Mutating an antibody Fv against shikimate kinase

The target is shikimate kinase from Alphaproteobacteria: MKQEAHAFNLVNPSQLSFRAPKTIVLVGLMGAGKTSIGRRLAKRLEIDFFDSDHEVEVAAGCPIKEIFNVYGEEAFRVGEFRVINRLLDQQTHVLATGGGSFMEEKTRNIIKQKAISVWLKADIDTLVARVSRRTDRPLLEDAGAHHDVLSQLINERYPVYEAADVIVDTFDEPTNTTVDRVIVSLAEYIRDRFPKDYVLKSI

The starting Fv, with its heavy (H:) and light (L:) chains each numbered sequentially, is: VH: QVQLVQSGAEVKKPGASVKVSCKASGYIFSSYYFEWVRQAPRQGLEWMGEIYPYEGTTRLNQKFKDRVTMTRDTSTSTVYMELSSLRSEDTAVYYCAREWDPRIIQYWGQGTLVTVSS VL: DIVMTQTPLSLSVTPGQPASISCRSSQSLYKGGGDIFLYWYLHKPGQPPQLLIYEADLQASGVPDRFSGSGSGTDFTLKISRVEAEDVGVYYCMQFDEYPPTFGGGTKVEIK

All structures and binding effects described here come from computation, not measurement.

Round 1. Relative to the starting design, our first incumbent, L:D35K is predicted to strongly disfavor complex formation. L:Asp35, in CDR-L1, hydrogen-bonds to target Ser36 and forms a salt bridge with target Arg134. With lysine there, the Fv cannot be placed reliably, probably because a positive charge now faces an arginine-rich surface.

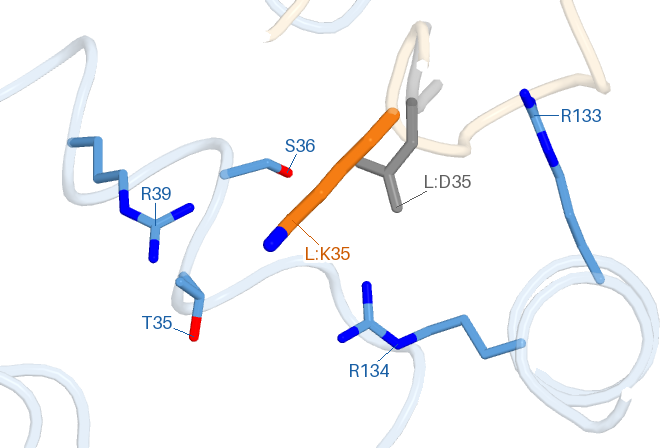
L:D35K laid onto the earlier pose near target Ser36, Arg133 and Arg134, with the old side chain gray, the new one orange and target residues blue. In every panel, a dashed line is a polar contact in that particular model; the text counts only contacts that most of the models share.

Round 2. Once H:S30R, H:D101I, L:Y30R and L:Y99F are made, the binder is expected to grip much more loosely than the incumbent. H:Arg30 gains a salt bridge to target Glu66, but H:Ile101 gives one up at target Arg39. Replacing L:Tyr30 and L:Tyr99 removes hydrogen bonds to target Asp172 and Arg137, respectively. Together, the losses appear to outweigh the new charge pair.

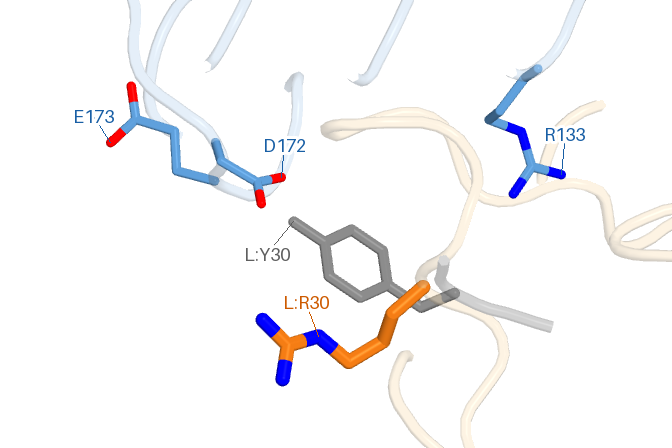
L:Y30R beside target Arg133, Asp172 and Glu173.

Round 3. With L:F37Y, L:D57Q and L:D97S, the modelled grip is far worse. In the incumbent, L:Phe37 and L:Asp97 engage target Arg133, while L:Asp57 pairs with target Arg40. The variant has no dependable bound structure. Removing acids from a basic patch is a plausible cause, though no single mutation can be blamed.

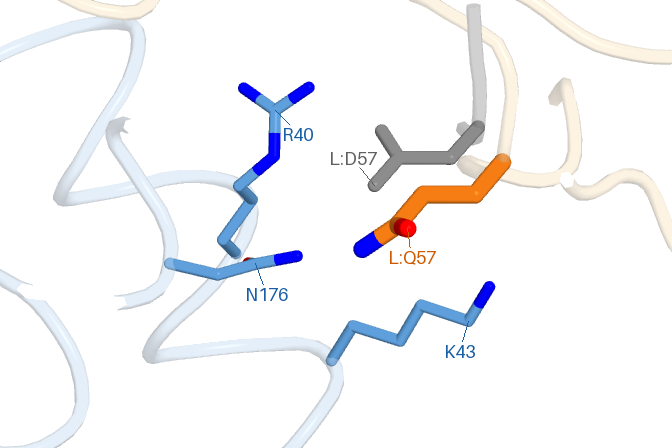
L:D57Q with target Arg40, Lys43 and Asn176.

Round 4. For H:E55D, L:Y30F and L:D97L, the computed effect on binding is unfavorable. The shorter H:Asp55 loses the salt bridge to target Lys65, and L:Leu97 cannot pair with target Arg133. Lacking a hydroxyl, L:Phe30 trades the hydrogen bond to target Asp172 for packing against Glu173 and Pro174. Each mutation removes a polar contact, so any may contribute.

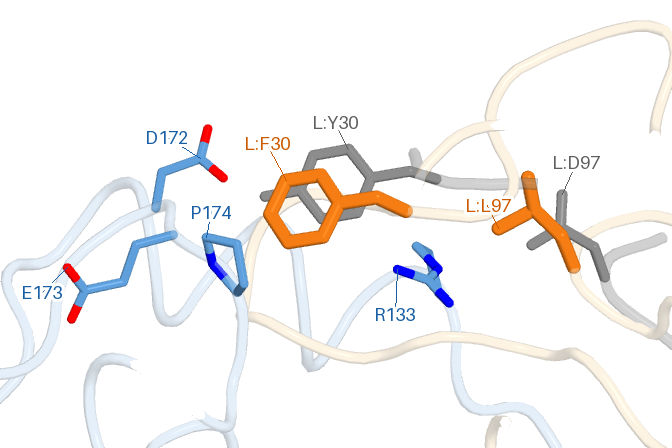
L:Y30F and L:D97L near target Arg133, Asp172, Glu173 and Pro174.

Round 5. The verdict on H:I28V, L:K31N, L:Y54T and L:D57L is sharply reduced predicted binding. The first three shorten side chains that lie against target Val58, Arg133 and Arg39, respectively, and the fourth puts a hydrocarbon where a carboxylate meets target Arg40. No trustworthy complex emerges to show which loss matters most.

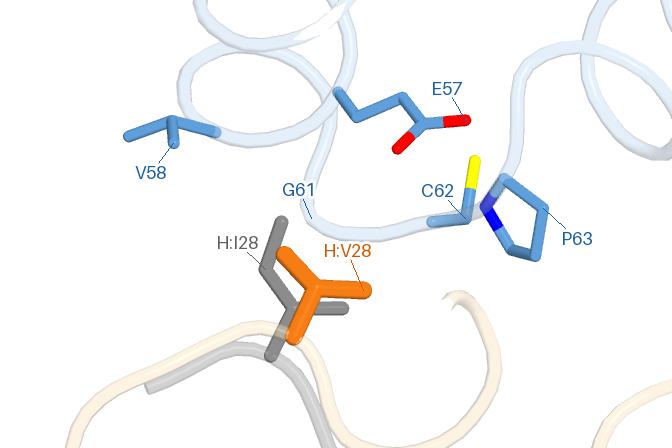
H:I28V beside target Glu57, Val58 and Gly61.

Round 6. After H:Y33Q, the modelled interface is plausibly as stable as before. The ring of H:Tyr33, in CDR-H1, rests against target Arg137, whereas glutamine makes no lasting contact. That packing therefore seems dispensable here. With nothing gained, the starting design remains the incumbent.

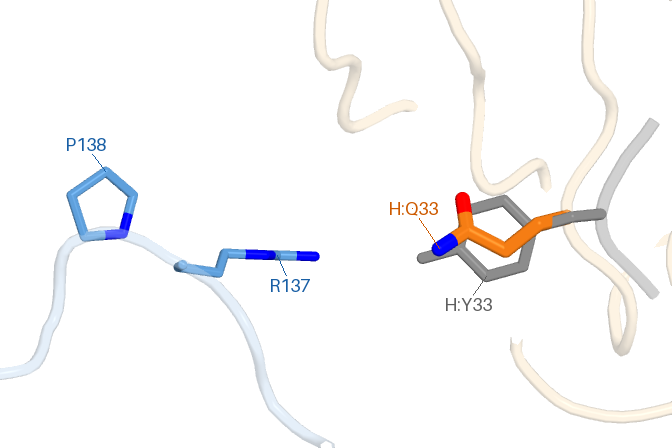
H:Y33Q with target Arg137 and Pro138.

Round 7. Relative to the incumbent, H:F29G, H:S30T and L:K31Q are predicted to favor complex formation, and all are carried forward. Their own contacts explain little: H:Gly29 has no steady partner, H:Thr30 only grazes target Pro63, and L:Gln31 touches target Arg133 less than lysine does. Elsewhere, H:Tyr32 and L:Asp35 gain hydrogen bonds to target Glu57 and Thr175, respectively, while some heavy-chain packing is lost. Loop adjustment may help, as may removing a positive charge beside an arginine.

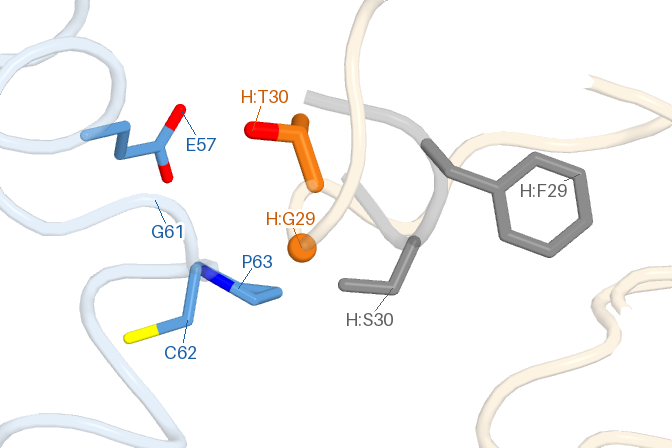
H:S30T and H:F29G near target Glu57, Gly61, Cys62 and Pro63.

Round 8. Once H:Y27D, H:Y33G and H:E55P are made, the expected grip is far looser than the incumbent's. No reliable pose is found. Proline removes the acid paired with target Lys65, and aspartate brings a like charge near target Glu57. Since glutamine is tolerated in place of H:Tyr33, any harm from glycine probably reflects a cavity or backbone flexibility more than lost ring contacts with the target.

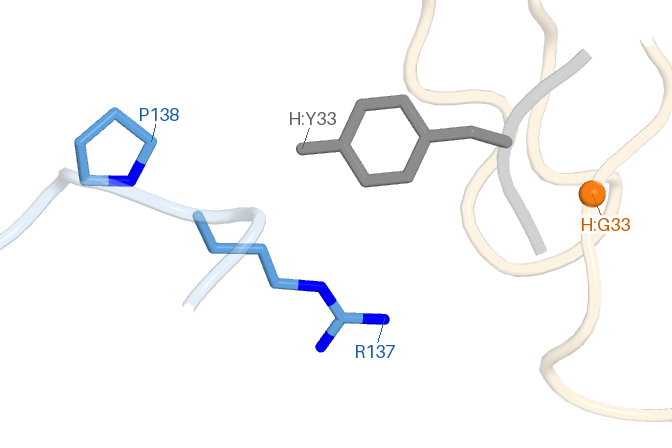
H:Y33G beside target Arg137 and Pro138.

Round 9. With H:P102Y, the binder is predicted to grip about the same, so the incumbent stays. This CDR-H3 proline only brushes target Arg134, while tyrosine lies against it and hydrogen-bonds to the target backbone at Arg133 and Arg134. Hydrogen bonds lost from H:Tyr32, H:Arg103 and L:Tyr30 may cancel the gain.

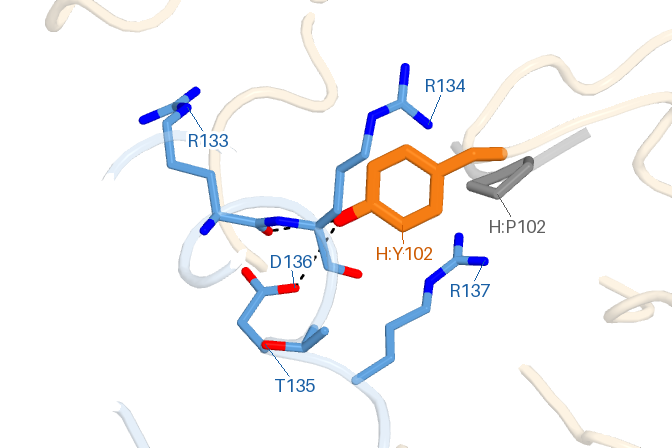
H:P102Y alongside target Arg133 through Arg137.

Round 10. For H:I28T, H:T30I, H:Y52N and L:G32M, the computed effect on binding is favorable, and this variant becomes the incumbent. The heavy-chain positions make little contact before or after. L:Met32 keeps glycine's backbone hydrogen bond to target Arg133 and adds packing across target Asp125, Thr126, Ala129 and Asp172. Nearby, L:Asp35 gains a salt bridge to target Arg133. The flexible methionine, fitting against a helix, is a likely contributor, but it is not tested alone.

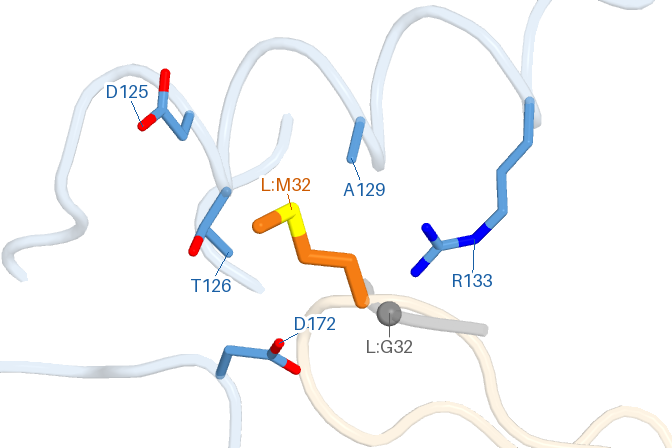
L:G32M among target Asp125, Thr126, Ala129, Arg133 and Asp172.

Round 11. The verdict on H:T28I, L:M32G and L:F37Y is reduced predicted binding. The methionine packing disappears, and L:Asp35 loses its salt bridges to target Arg130 and Arg133. L:Tyr37 gains a hydrogen bond to target Arg134, apparently too little to compensate, and H:Ile28 finds no steady partner. This fits a useful role for L:Met32 without isolating it.

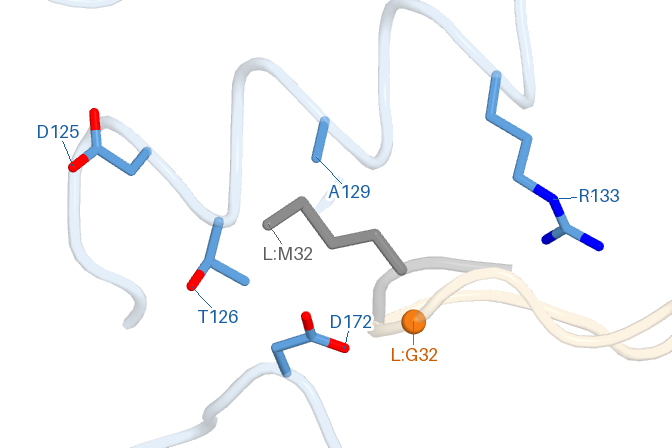
L:M32G with target Asp125, Thr126, Ala129, Arg133 and Asp172.

Round 12. After L:D97S, the modelled interface is plausibly more stable, and the mutation is kept. L:Asp97, in CDR-L3, pairs with target Arg133 in the starting design but has no persistent contact in the incumbent, and neither does serine. L:Tyr30 gains packing against target Glu173, yet the contacts do not clearly explain the improvement. The same mutation appears in round 3, so a change from a losing combination can help alone in a different background.

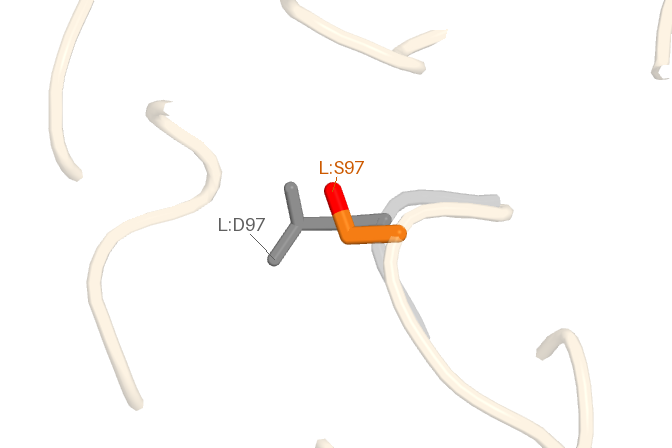
L:D97S, with no target residue near enough to draw.

Round 13. Relative to the incumbent, H:R59M, L:G34T and L:F37W are predicted to disfavor complex formation. H:Met59 loses the hydrogen bond to the backbone of target Asp136. L:Thr34 bonds to target Thr175 but lacks glycine's backbone link to Glu173, and L:Trp37 makes no steady contact. The Fv shifts, perhaps to accommodate the added bulk, and H:Tyr33, H:Glu50 and H:Glu99 release target Arg137.

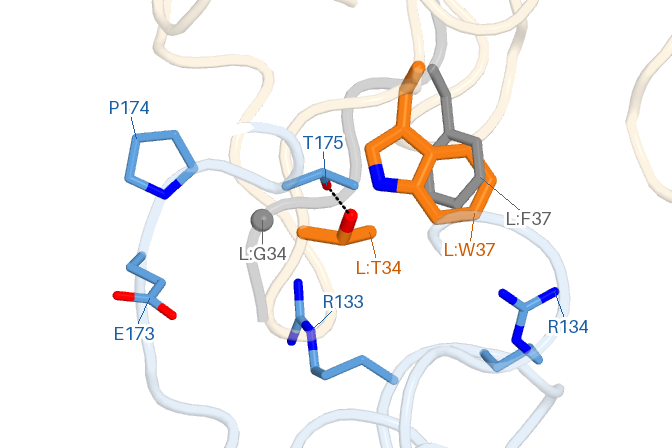
L:G34T and L:F37W near target Arg133, Glu173 and Thr175.

Round 14. Once H:E99A, L:Y30Q and L:D35Q are made, the binder is expected to hold on much more loosely, and its placement becomes uncertain. In the incumbent, H:Glu99 pairs with target Arg137, L:Asp35 pairs with target Arg130 and Arg133, and L:Tyr30 hydrogen-bonds to target Asp172 and Glu173. Neutral replacements cannot form salt bridges, so lost charge complementarity is a likely cause, consistent with round 1.

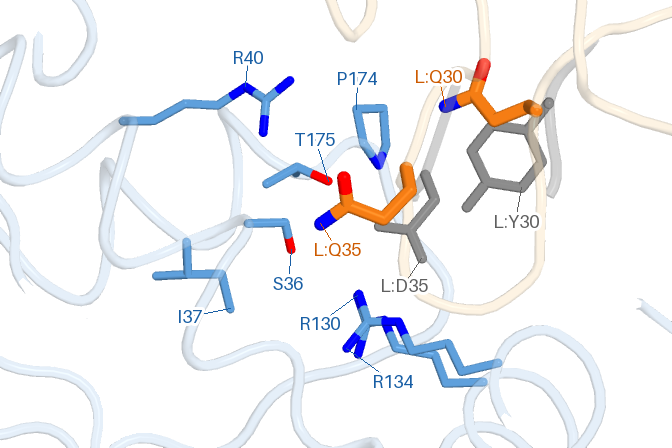
L:D35Q and L:Y30Q laid onto the earlier pose near target Ser36, Arg130, Arg134 and Pro174.

Round 15. With H:P102Y, now tried on the current incumbent, the predicted grip is about the same, and the mutation is not adopted. Proline only skims target Arg137, whereas tyrosine packs against target Arg133 and Arg134 and bonds to the Arg133 backbone. Meanwhile H:Tyr33, H:Glu50 and H:Glu99 lose their hold on target Arg137. Again, tyrosine seems to exchange one set of contacts for another.

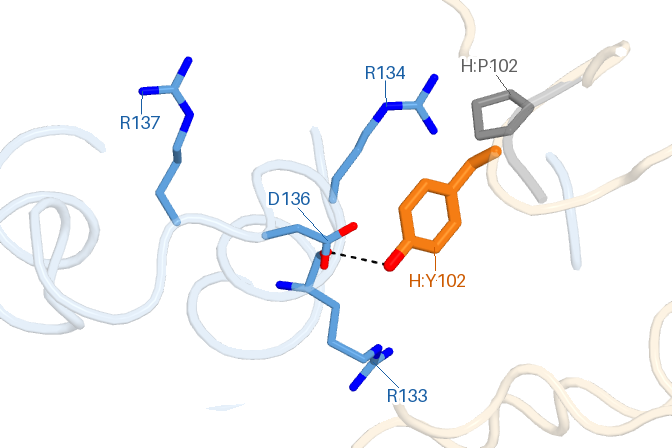
H:P102Y with target Arg133, Arg134, Asp136 and Arg137.

Round 16. For L:D57S, the computed effect on binding is strongly unfavorable. L:Asp57, in CDR-L2, forms a salt bridge with target Arg40, a hydrogen bond with target Asn176 and a backbone hydrogen bond with target Lys43. Serine, shorter and uncharged, yields no credible complex. The carboxylate thus appears important, which also fits the glutamine and leucine variants of rounds 3 and 5.

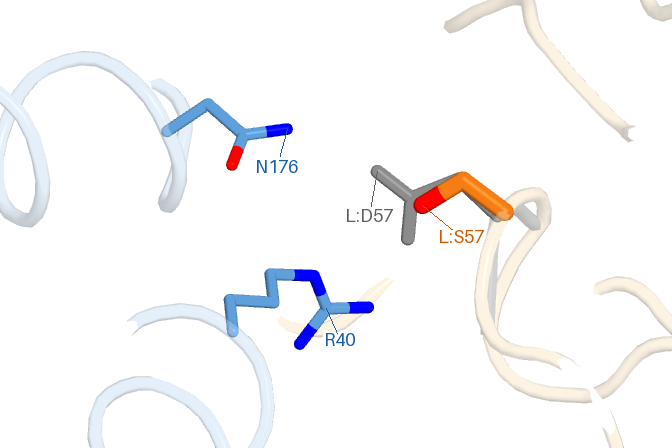
L:D57S laid onto the earlier pose beside target Arg40 and Asn176.

Round 17. The verdict on H:G29T, H:W100Y and L:L58R is greatly reduced predicted binding, with no well-defined complex. In the incumbent, H:Trp100 lies against target Arg39, and L:Leu58 against target Arg39 and Arg40. A new arginine there may be repelled, although the smaller aromatic ring or the loss of glycine's flexibility in CDR-H1 could also contribute.

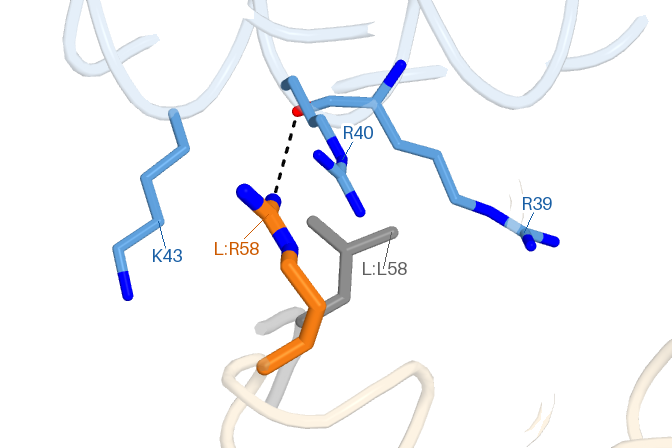
L:L58R near target Arg39, Arg40 and Lys43.

The best design overall comes from round 12 and is predicted to bind far better than the start, with a confidently modelled interface. It carries H:I28T, H:F29G, H:S30I, H:Y52N, L:K31Q, L:G32M and L:D97S.

Its sequence is: VH: QVQLVQSGAEVKKPGASVKVSCKASGYTGISYYFEWVRQAPRQGLEWMGEINPYEGTTRLNQKFKDRVTMTRDTSTSTVYMELSSLRSEDTAVYYCAREWDPRIIQYWGQGTLVTVSS VL: DIVMTQTPLSLSVTPGQPASISCRSSQSLYQMGGDIFLYWYLHKPGQPPQLLIYEADLQASGVPDRFSGSGSGTDFTLKISRVEAEDVGVYYCMQFSEYPPTFGGGTKVEIK

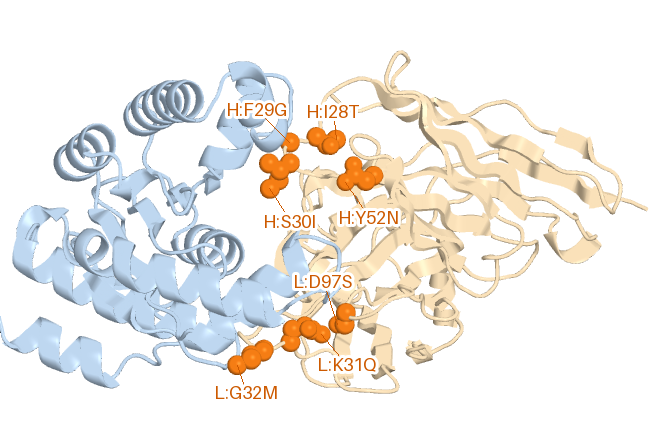
The whole final complex, with the target pale blue, the binder pale orange and side chains that differ from the start as orange spheres.

Against this target, the predictions favor well-placed acids facing basic residues. The clearest cases, each tested alone, are L:Asp57 at target Arg40 and L:Asp35, which ends up between target Arg130 and Arg133. Combined mutations give weaker support to H:Asp101 at target Arg39 and H:Glu55 at target Lys65. H:Glu50 and H:Glu99 engage target Arg137, though other contacts can apparently stand in for theirs. Acidity is not favored everywhere, since serine outperforms an unpaired L:Asp97.

Around these charges, the predictions favor hydrophobic packing, with L:Met32 on the target helix bearing Ala129, and L:Leu58 and H:Trp100 against target Arg39. The favored designs also retain the L:Tyr30 hydroxyl at target Asp172 and the small L:Gly33 and L:Gly34, whose backbones bond to the target. The models argue against placing positive side chains near the target's arginines, neutralizing paired acids, or enlarging L:Gly34 and L:Phe37 together.